# Fitting a minibinder to a condensation domain-containing protein

The surface this binder covers is the exposed edge of a β-strand and the helix beside it, with small and hydrophobic side chains in the middle and charged ones around the rim. It belongs to a condensation domain-containing protein from Kineosporiaceae.

Target sequence: MGSESLPLWSVTLTVAGEAVDVCEVRAALDRLLAQHPFLSSVRYSATRAELRYWDEARDVDDAAAMALRLWPEHRVSAGLPAWSVAGLEVVDRATVEHRAQATGRHRRGLSARRPRTLDLIGDIAPW

Starting binder, 91 residues: MSRNVIRMWVEYEEESDDPDYPDAVFYAEYENEDGSTLTFVLRLKNGEYKIEPEYESESGEESEFDFESLLNLFFEFFEQYKDFLEERRRR

This is the structural model for those sequences.
């Protein structure tokens, strides 16, 4: 087997558009998750959705480019709303781990609770 | 082994009547592991826009930003959302 692994990137993708019945949005997101079970969490409303996942990509540009195309490429297969990317964040794994360590040590003005993102794959909930 | 952060987002006013306000403002922020940043701002007004880059170095050392690649990525984001906004106006 090839031994070269690609870096991991934490992706947060936000899509937004005209209002769609929330039940239809949820059903579409359930279908998307069934096709792509690697989504860590999904948050949604009648006008927006936020998708979070890890991606393997050669560099940050590739991870971002793939993220920009995730929604349109699955629009037909999952029956997704005709929404567009409104936001994107791609962060390398080392930086995510460094931020989590720094946040745990030097947090001011916030009541820290145990992060929920460590335990879930496929968590879908309204905002 | 590149260590980067990319953030992109758009802000717009649905109900602004102010002729001086942009229709939408697009942002991109790219950060390298040494803390250097490259930022793009695009203000869209009446179908016209300008992209304004800003570079900041924390160390004074040379930072590795592939300007062309990052600009192309930002433009892909902008073009996709611009098409969406134009579709809304046709309705």
């Amino acid at each position: 087997m090839g031994s070269e692994s690609l870096p991991l990137w934490s992706v947060t993708l936000t899509v937004a558009g005209e209002a769609v019945d929330v039940c239809e949005v949820r059903a579409a997101l359930d279908r998307l998750l069934a096709q792509h079970p690697f989504l860590s969490s999904v948050r949604y409303s009648a006008t927006r959705a936020e998708l979070r996942y890890w991606d393997e990509a050669r560099d940050v540009d590739d991870a971002a480019a793939m993220a920009l195309r995730l929604w349109p490429e699955h629009r037909v297969s999952a029956g997704l709303p005709a929404w567009s990317v409104a936001g994107l964040e791609v962060v390398d794994r080392a930086t995510v781990e460094h931020r989590a360590q720094a946040t745990g040590r030097h947090r001011r003005g916030l009541s820290a609770r145990r992060p929920r993102t460590l335990d879930l794959i496929g968590d879908i909930a309204p905002w | 082994m590149s260590r980067n952060v990319i953030r992109m987002w758009v802000e717009y006013e649905e109900e602004s009547d102010d002729p001086d306000y942009p229709d939408a403002v697009f942002y991109a922020e790219y950060e390298n592991e040494d803390g250097s940043t490259l930022t793009f701002v695009l203000r869209l007004k009446n179908g016209e826009y300008k992209i304004e880059p800003e570079y900041e170095s924390e160390s004074g050392e040379e930072s590795e930003f592939d300007f062309e690649s990052l600009l192309n990525l930002f433009f892909e984001f902008f073009e996709q959302y611009k098409d969406f906004l134009e579709e809304r106006r046709r309705r």

The binder's first strand pairs with the target strand running from S84 to D92, while its helix lies across target D61, A64, A65 and L68. Every structure and every effect on binding here is a computational prediction, and none is measured. Each candidate makes one or two swaps in the binder and is compared with the running best, initially the starting design.

## M8→R and Q80→M

Binder M8, in the first strand, packs against target L88 and shares a backbone hydrogen bond with it. Q80, in the helix, hydrogen-bonds to the backbone of target L68. Predicted affinity for M8→R with Q80→M is severely compromised. No reliable bound arrangement emerges. Burying a charge beside leucine is a plausible cause, though the two swaps are not separated.

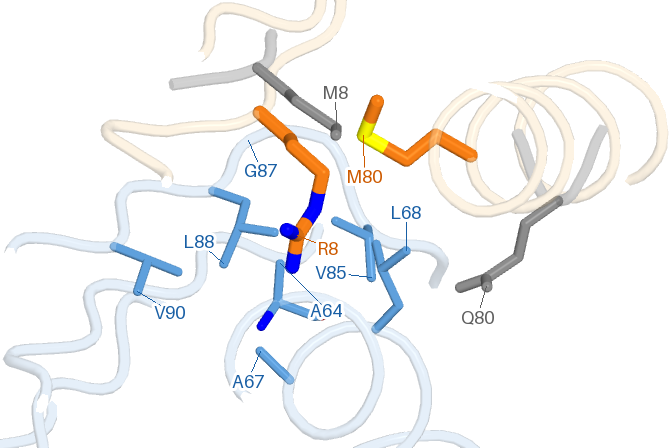
M8→R and Q80→M, laid onto the earlier design's pose near target L68, V85 and L88, with old side chains gray, new ones orange and target residues blue. Only one of the repeated predictions is pictured each time, with dashes for its possible hydrogen bonds; a bond that most other predictions lack is treated as absent in the text.

## S69→R

Binder S69, in the helix, hydrogen-bonds to target D61. The S69→R change is predicted to do essentially nothing. Arginine forms salt bridges with target D59, D61 and D62, but exposed charges must shed water to pair, which may cancel the gain.

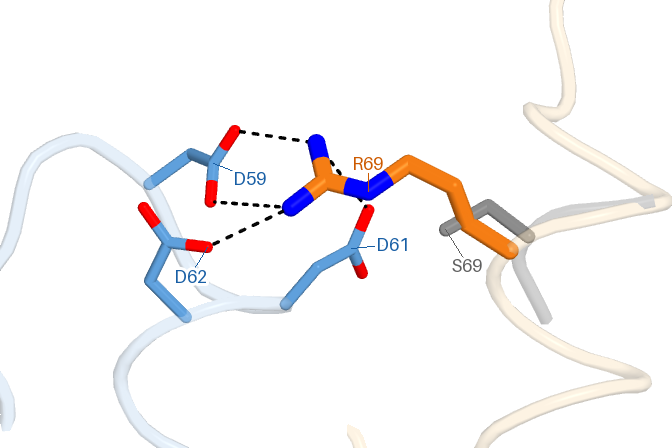
S69→R with target D59, D61 and D62.

## M8→Y and F77→I

Binder M8 rests on target L88, and the helix residue F77 covers target L68, V85 and A86. The M8→Y, F77→I variant probably binds far less strongly in the model. Its placement is too uncertain to read contacts from. A buried tyrosine hydroxyl or the shorter, branched isoleucine could each disturb this hydrophobic patch.

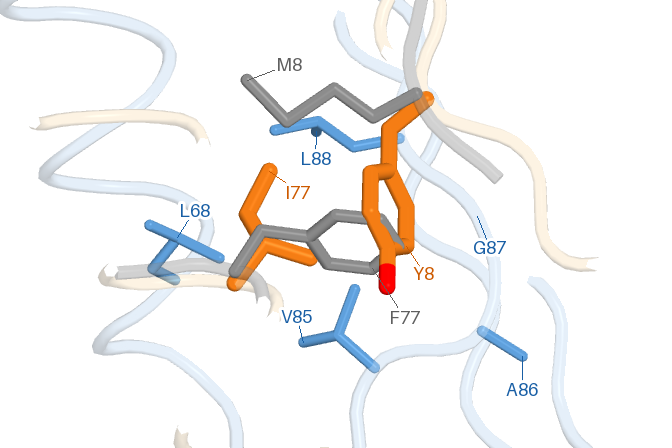
M8→Y and F77→I with target L68, V85, A86 and L88.

## L73→F and Y81→W

In the binder helix, L73 sits on target D61, A64 and A65, and Y81 on target S84 and A86. The prediction flags L73→F with Y81→W as probably looser than the running best. Both keep their partners, and F73 also reaches target L68, so lost contacts are not the explanation. One or both larger side chains may fit awkwardly.

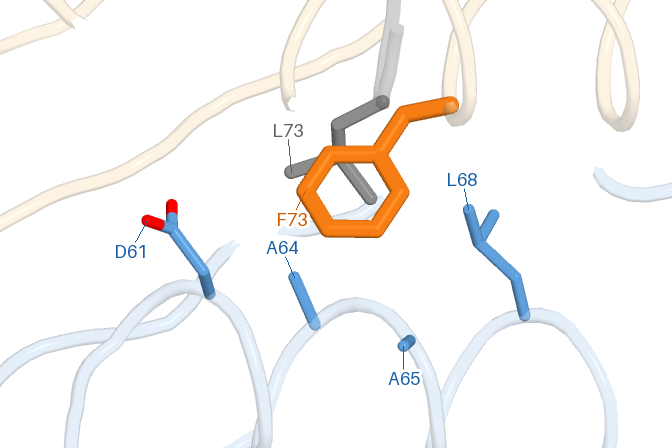
L73→F with target D61, A64, A65 and L68.

## F67→A

Binder F67, in the helix, has no lasting contact with the target. Predicted affinity for F67→A is improved, and this candidate becomes the running best. Alanine makes no steady contact either, and binder Y81 loses its packing on target A86. The contacts do not explain the gain; removing the ring might let the binder's own helix settle differently.

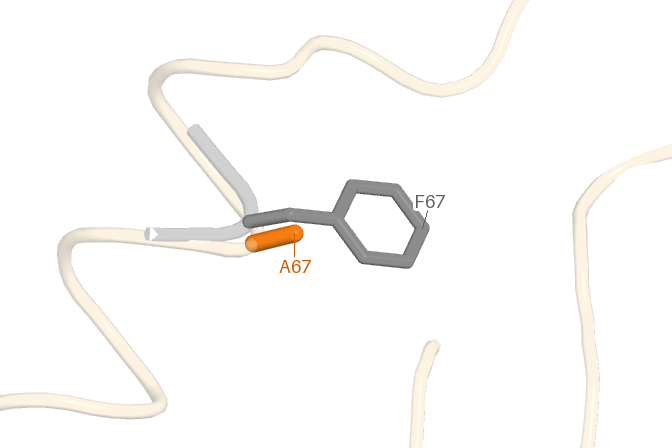
F67→A, with no target residue close enough to draw.

## I6→K

Binder I6, in the first strand, packs against target V60, D61 and A64 and makes a backbone hydrogen bond with target V90. The I6→K change is predicted to hurt badly. The model finds no dependable way to seat the binder. Despite the nearby aspartate, this site is largely nonpolar and probably cannot accommodate lysine's charge.

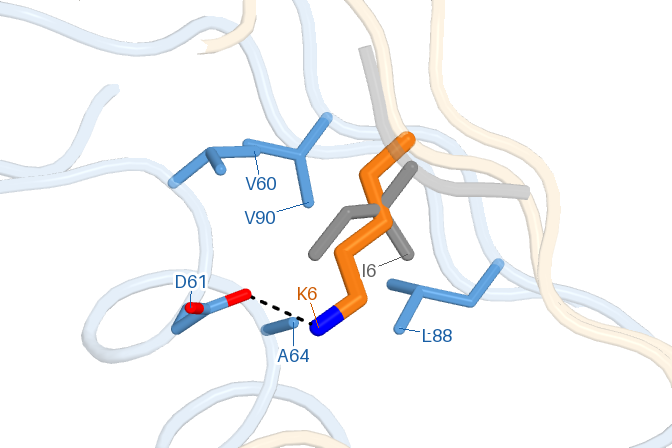
I6→K with target V60, D61, A64 and V90.

## R7→K and E76→D

Binder R7, in the first strand, forms a salt bridge with target E89 but lies near the like charge of target R99. E76, in the helix, packs on target L68 and pairs with target R69. The R7→K, E76→D variant is expected to bind about as strongly. K7 still leans on target E89, D76 only grazes target L68, and both salt bridges disappear. Neither seems essential, although easing the repulsion from target R99 may offset their loss.

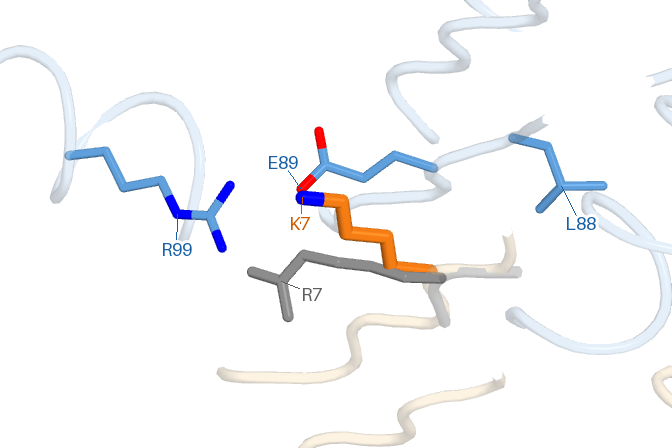
R7→K with target L88, E89 and R99.

## M8→F

Binder M8 meets target L88 through both side chain and backbone. In the model, M8→F is probably indistinguishable from the running best. Phenylalanine preserves both interactions, and binder L73 picks up target L68. An aromatic ring evidently fits, so ring size alone is unlikely to explain the earlier M8→Y, F77→I result.

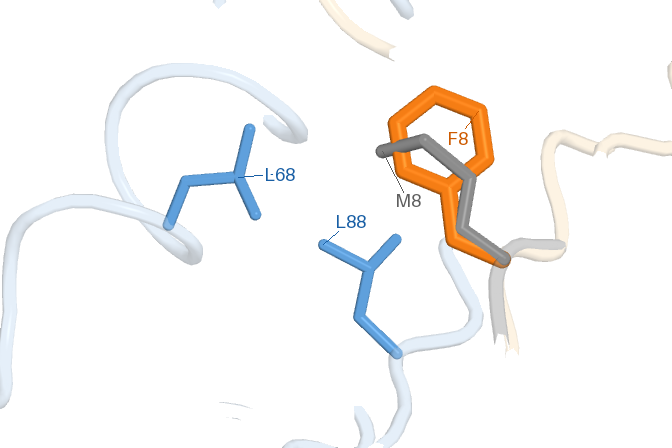
M8→F with target L68 and L88.

## I6→F and Q80→M

Binder I6 contacts target V60, D61 and A64, while Q80 hydrogen-bonds to the backbone of target L68. Predicted affinity for I6→F with Q80→M is unaltered. F6 packs on target A64 and L88 and keeps the backbone bond to target V90; M80 packs on target L68 and P72. New nonpolar contacts appear to make up for those lost. Tolerance of Q80→M here points toward M8→R as the trouble in the first candidate.

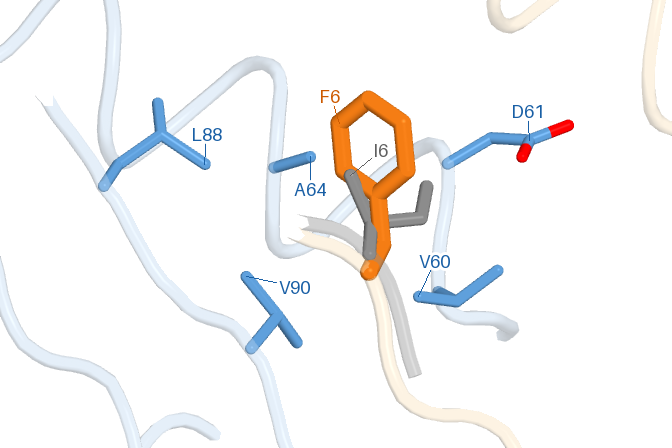
I6→F with target V60, A64, L88 and V90.

## R7→H

Binder R7 pairs with target E89, close to the positive target R99. The R7→H change seems, by prediction, to make no difference. Histidine keeps the packing on target E89 while shedding both the salt bridge and the repulsion, which may roughly balance.

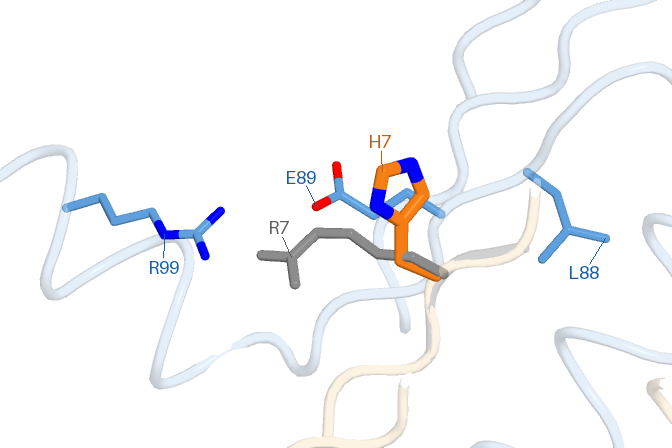
R7→H with target L88, E89 and R99.

## Y81→F

In the running best, binder Y81 lies against target S84. The Y81→F variant is expected to bind just as strongly. The ring now packs on target A86, and contacts rearrange around distant binder R3 and N4. The hydroxyl appears dispensable.

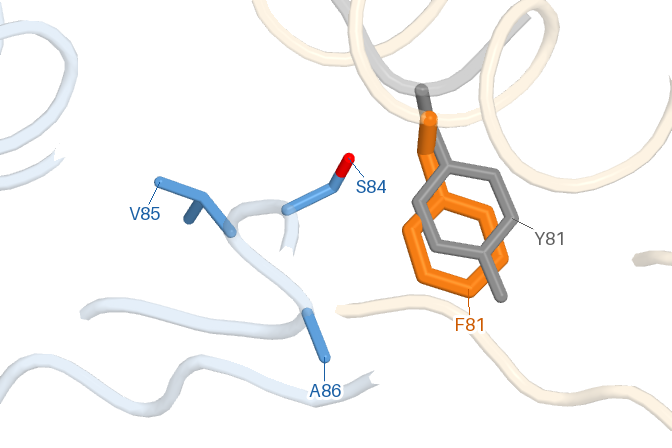
Y81→F with target S84, V85 and A86.

## S69→K

Binder S69 offers a hydrogen bond to target D61. The prediction flags S69→K as probably level with the running best. Lysine packs on target D61 without a salt bridge, while binder R3 and Y30 gain polar contacts to that aspartate. As with arginine, a positive charge here brings no apparent benefit.

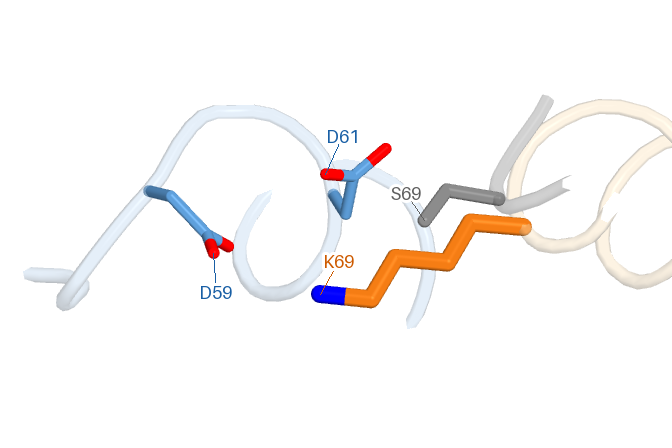
S69→K with target D59 and D61.

## V10→L

Binder V10, in the first strand, packs on target A86 and shares a backbone hydrogen bond with it. Predicted affinity for V10→L is improved, making this the running best. Leucine keeps the backbone bond but loses the packing, so the contacts do not account for the gain. It may fit better between the binder's own strand and helix.

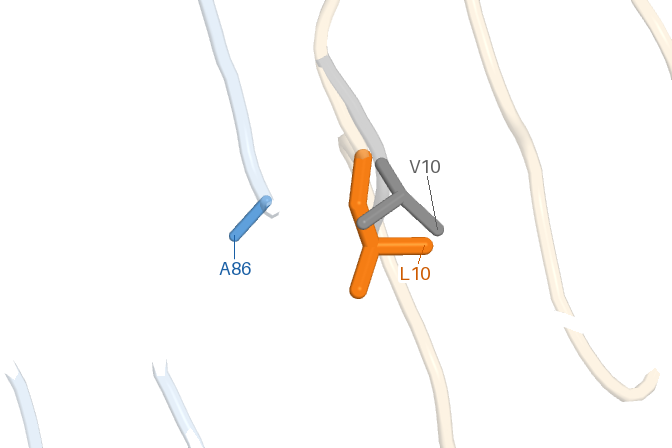
V10→L with target A86.

## R3→W and Q80→A

Binder R3, in the loop before the first strand, now forms a salt bridge with target D61, and Q80 bonds to the backbone of target L68. The combined R3→W and Q80→A change is predicted to hurt. W3 only brushes target W9 and V60, and A80 hardly reaches target S84. Packing also disappears between binder I6, M8 and R88 and target D61, L68 and E18, respectively. This wider loosening may be responsible, but neither swap can be singled out.

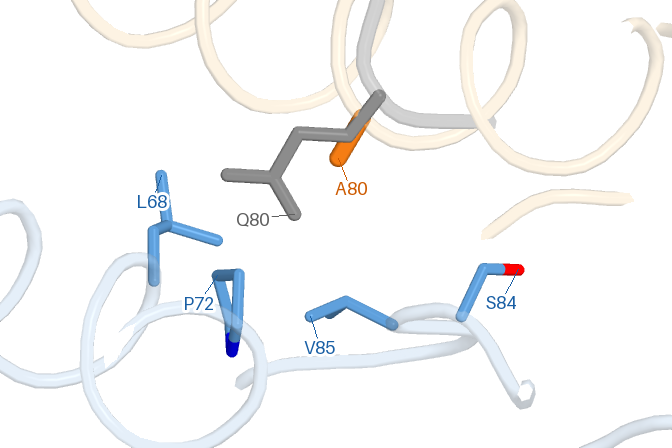
Q80→A with target L68, P72, S84 and V85.

## R3→S and F84→Y

Binder R3 pairs with target D61, while F84, in the helix, packs on target G17, W83 and S84. The R3→S, F84→Y variant is expected to bind more strongly, and both swaps enter the running best. S3 gives up the salt bridge and scarcely touches the target. Y84 stays on target G17 and S84 and adds a hydrogen bond to the backbone of target E18. Binder N4 gains a hydrogen bond to target D92, and I6 gains packing on target V90. The tyrosine's new bond is an attractive explanation, but the swaps share the credit.

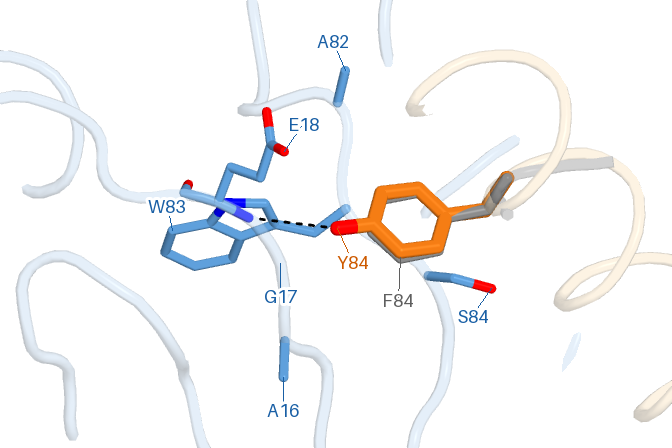
F84→Y with target G17, E18, W83 and S84.

## Q80→E

The amide of binder Q80 donates a hydrogen bond to the backbone of target L68. In the model, Q80→E is probably indistinguishable from the running best. Glutamate cannot donate that bond and makes only a glancing contact with target S84, suggesting the bond contributes little.

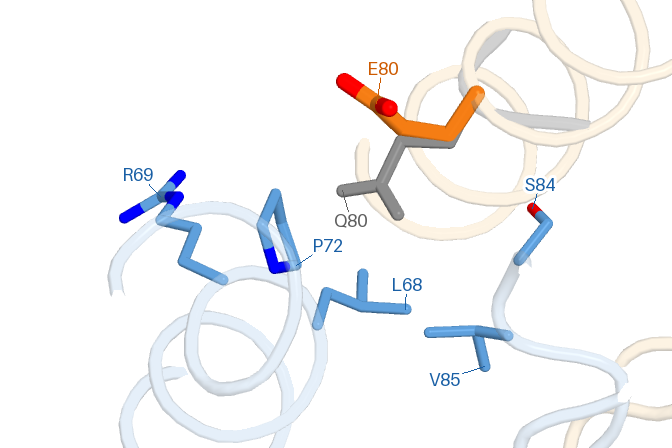
Q80→E with target L68, R69 and S84.

## Y27→F and F77→M

Binder Y27, in the second strand, has no regular target partner, whereas F77 covers target L68, V85 and A86. Predicted affinity for Y27→F with F77→M is unaltered. F27 remains out of contact. M77 holds target L68 and V85, and binder L10 takes up target A86, though binder I6 and M8 lose some packing. Flexible methionine seems able to stand in for the ring.

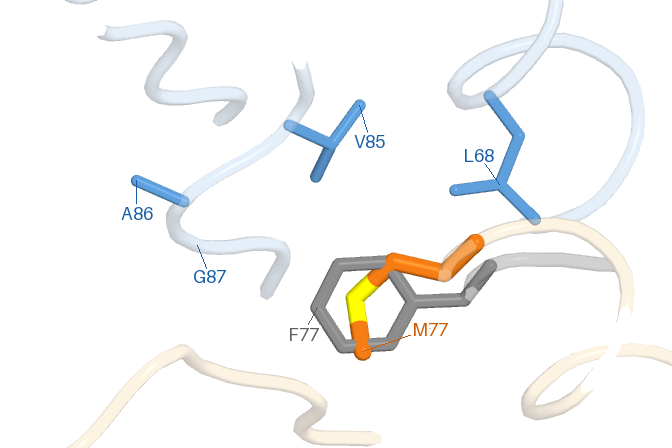
F77→M with target L68, V85 and A86.

## L10→I and L73→A

Binder L10 makes a backbone hydrogen bond with target A86, and L73 covers target D61, A64 and A65. The L10→I and L73→A change is predicted to hurt. I10 packs on target A86 but loses the backbone bond, while A73 gives up leucine's contacts and only skims target L68. Weaker strand pairing, a gap between the helices, or both could be responsible.

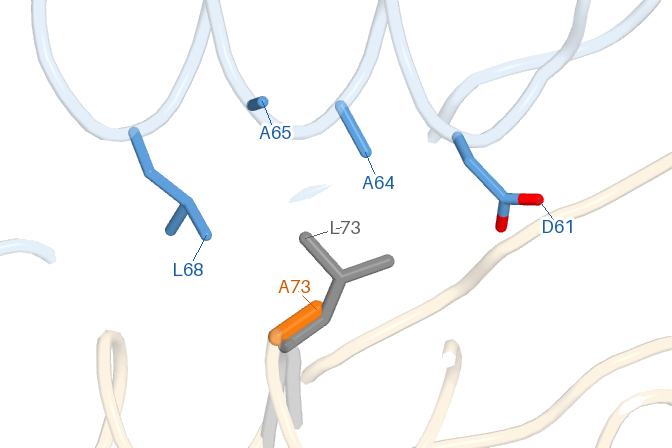
L73→A with target D61, A64, A65 and L68.

## M8→L

Binder M8 now packs on target L68 and L88, with its backbone bonded to the latter. The M8→L variant is expected to bind equally strongly, so it is not carried forward. Leucine retains all these contacts, and binder L10 gains packing on target A86. Like phenylalanine, it seems to supply the nonpolar surface this site needs.

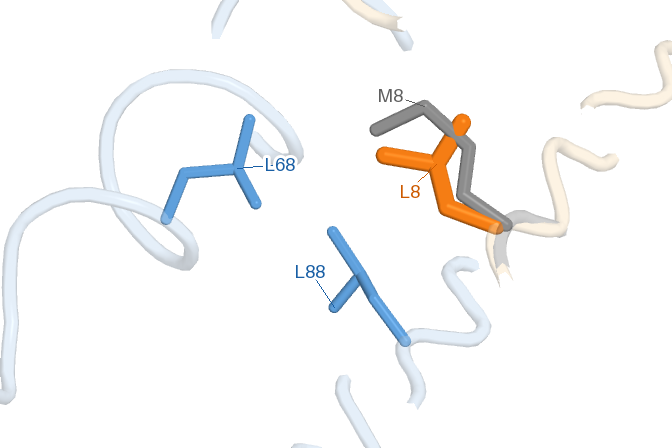
M8→L with target L68 and L88.

## The resulting design

The best design overall carries R3→S, V10→L, F67→A and F84→Y. It is predicted to bind far better than the start, with a confidently modelled interface.

Final sequence: MSSNVIRMWLEYEEESDDPDYPDAVFYAEYENEDGSTLTFVLRLKNGEYKIEPEYESESGEESEFDAESLLNLFFEFFEQYKDYLEERRRR

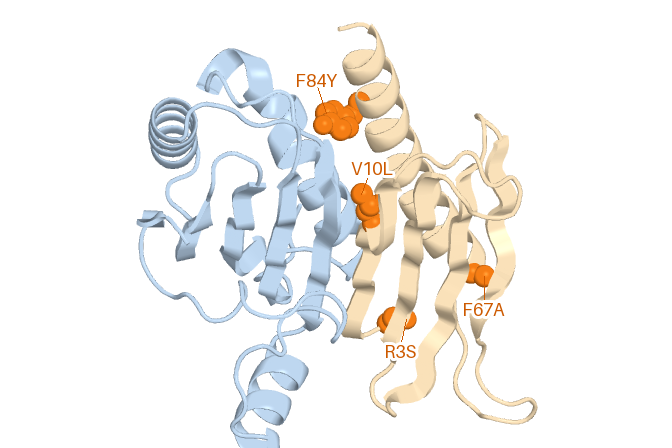
The final complex, with the target pale blue, the binder pale orange and side chains that differ from the start as orange spheres.

## What this target wants

The predictions favor a binder strand paired along the target's edge, with backbone hydrogen bonds from binder positions 4, 6, 8 and 10 to target D92, V90, L88 and A86. They favor nonpolar side chains at 6 (isoleucine, or phenylalanine in a paired swap) and 8 (methionine, leucine or phenylalanine), and leucine over valine at 10.

On the binder helix, the favored arrangement has leucine at 73 against the target helix, phenylalanine or methionine at 77 over target L68 and V85, and tyrosine or phenylalanine at 81. Tyrosine at 84, reaching the backbone of target E18, is favored together with serine at 3. Alanine at 67 helps without steadily touching the target.

The predictions argue against lysine at 6 and, less directly, arginine at 8. Candidates that enlarge or shrink L73 fare worse, as does the one combining tyrosine at 8 with isoleucine at 77, though each involves two swaps. Binder positions 7, 69, 76 and 80 tolerate changes in their polar contacts, and adding salt bridges at 69 brings no predicted gain.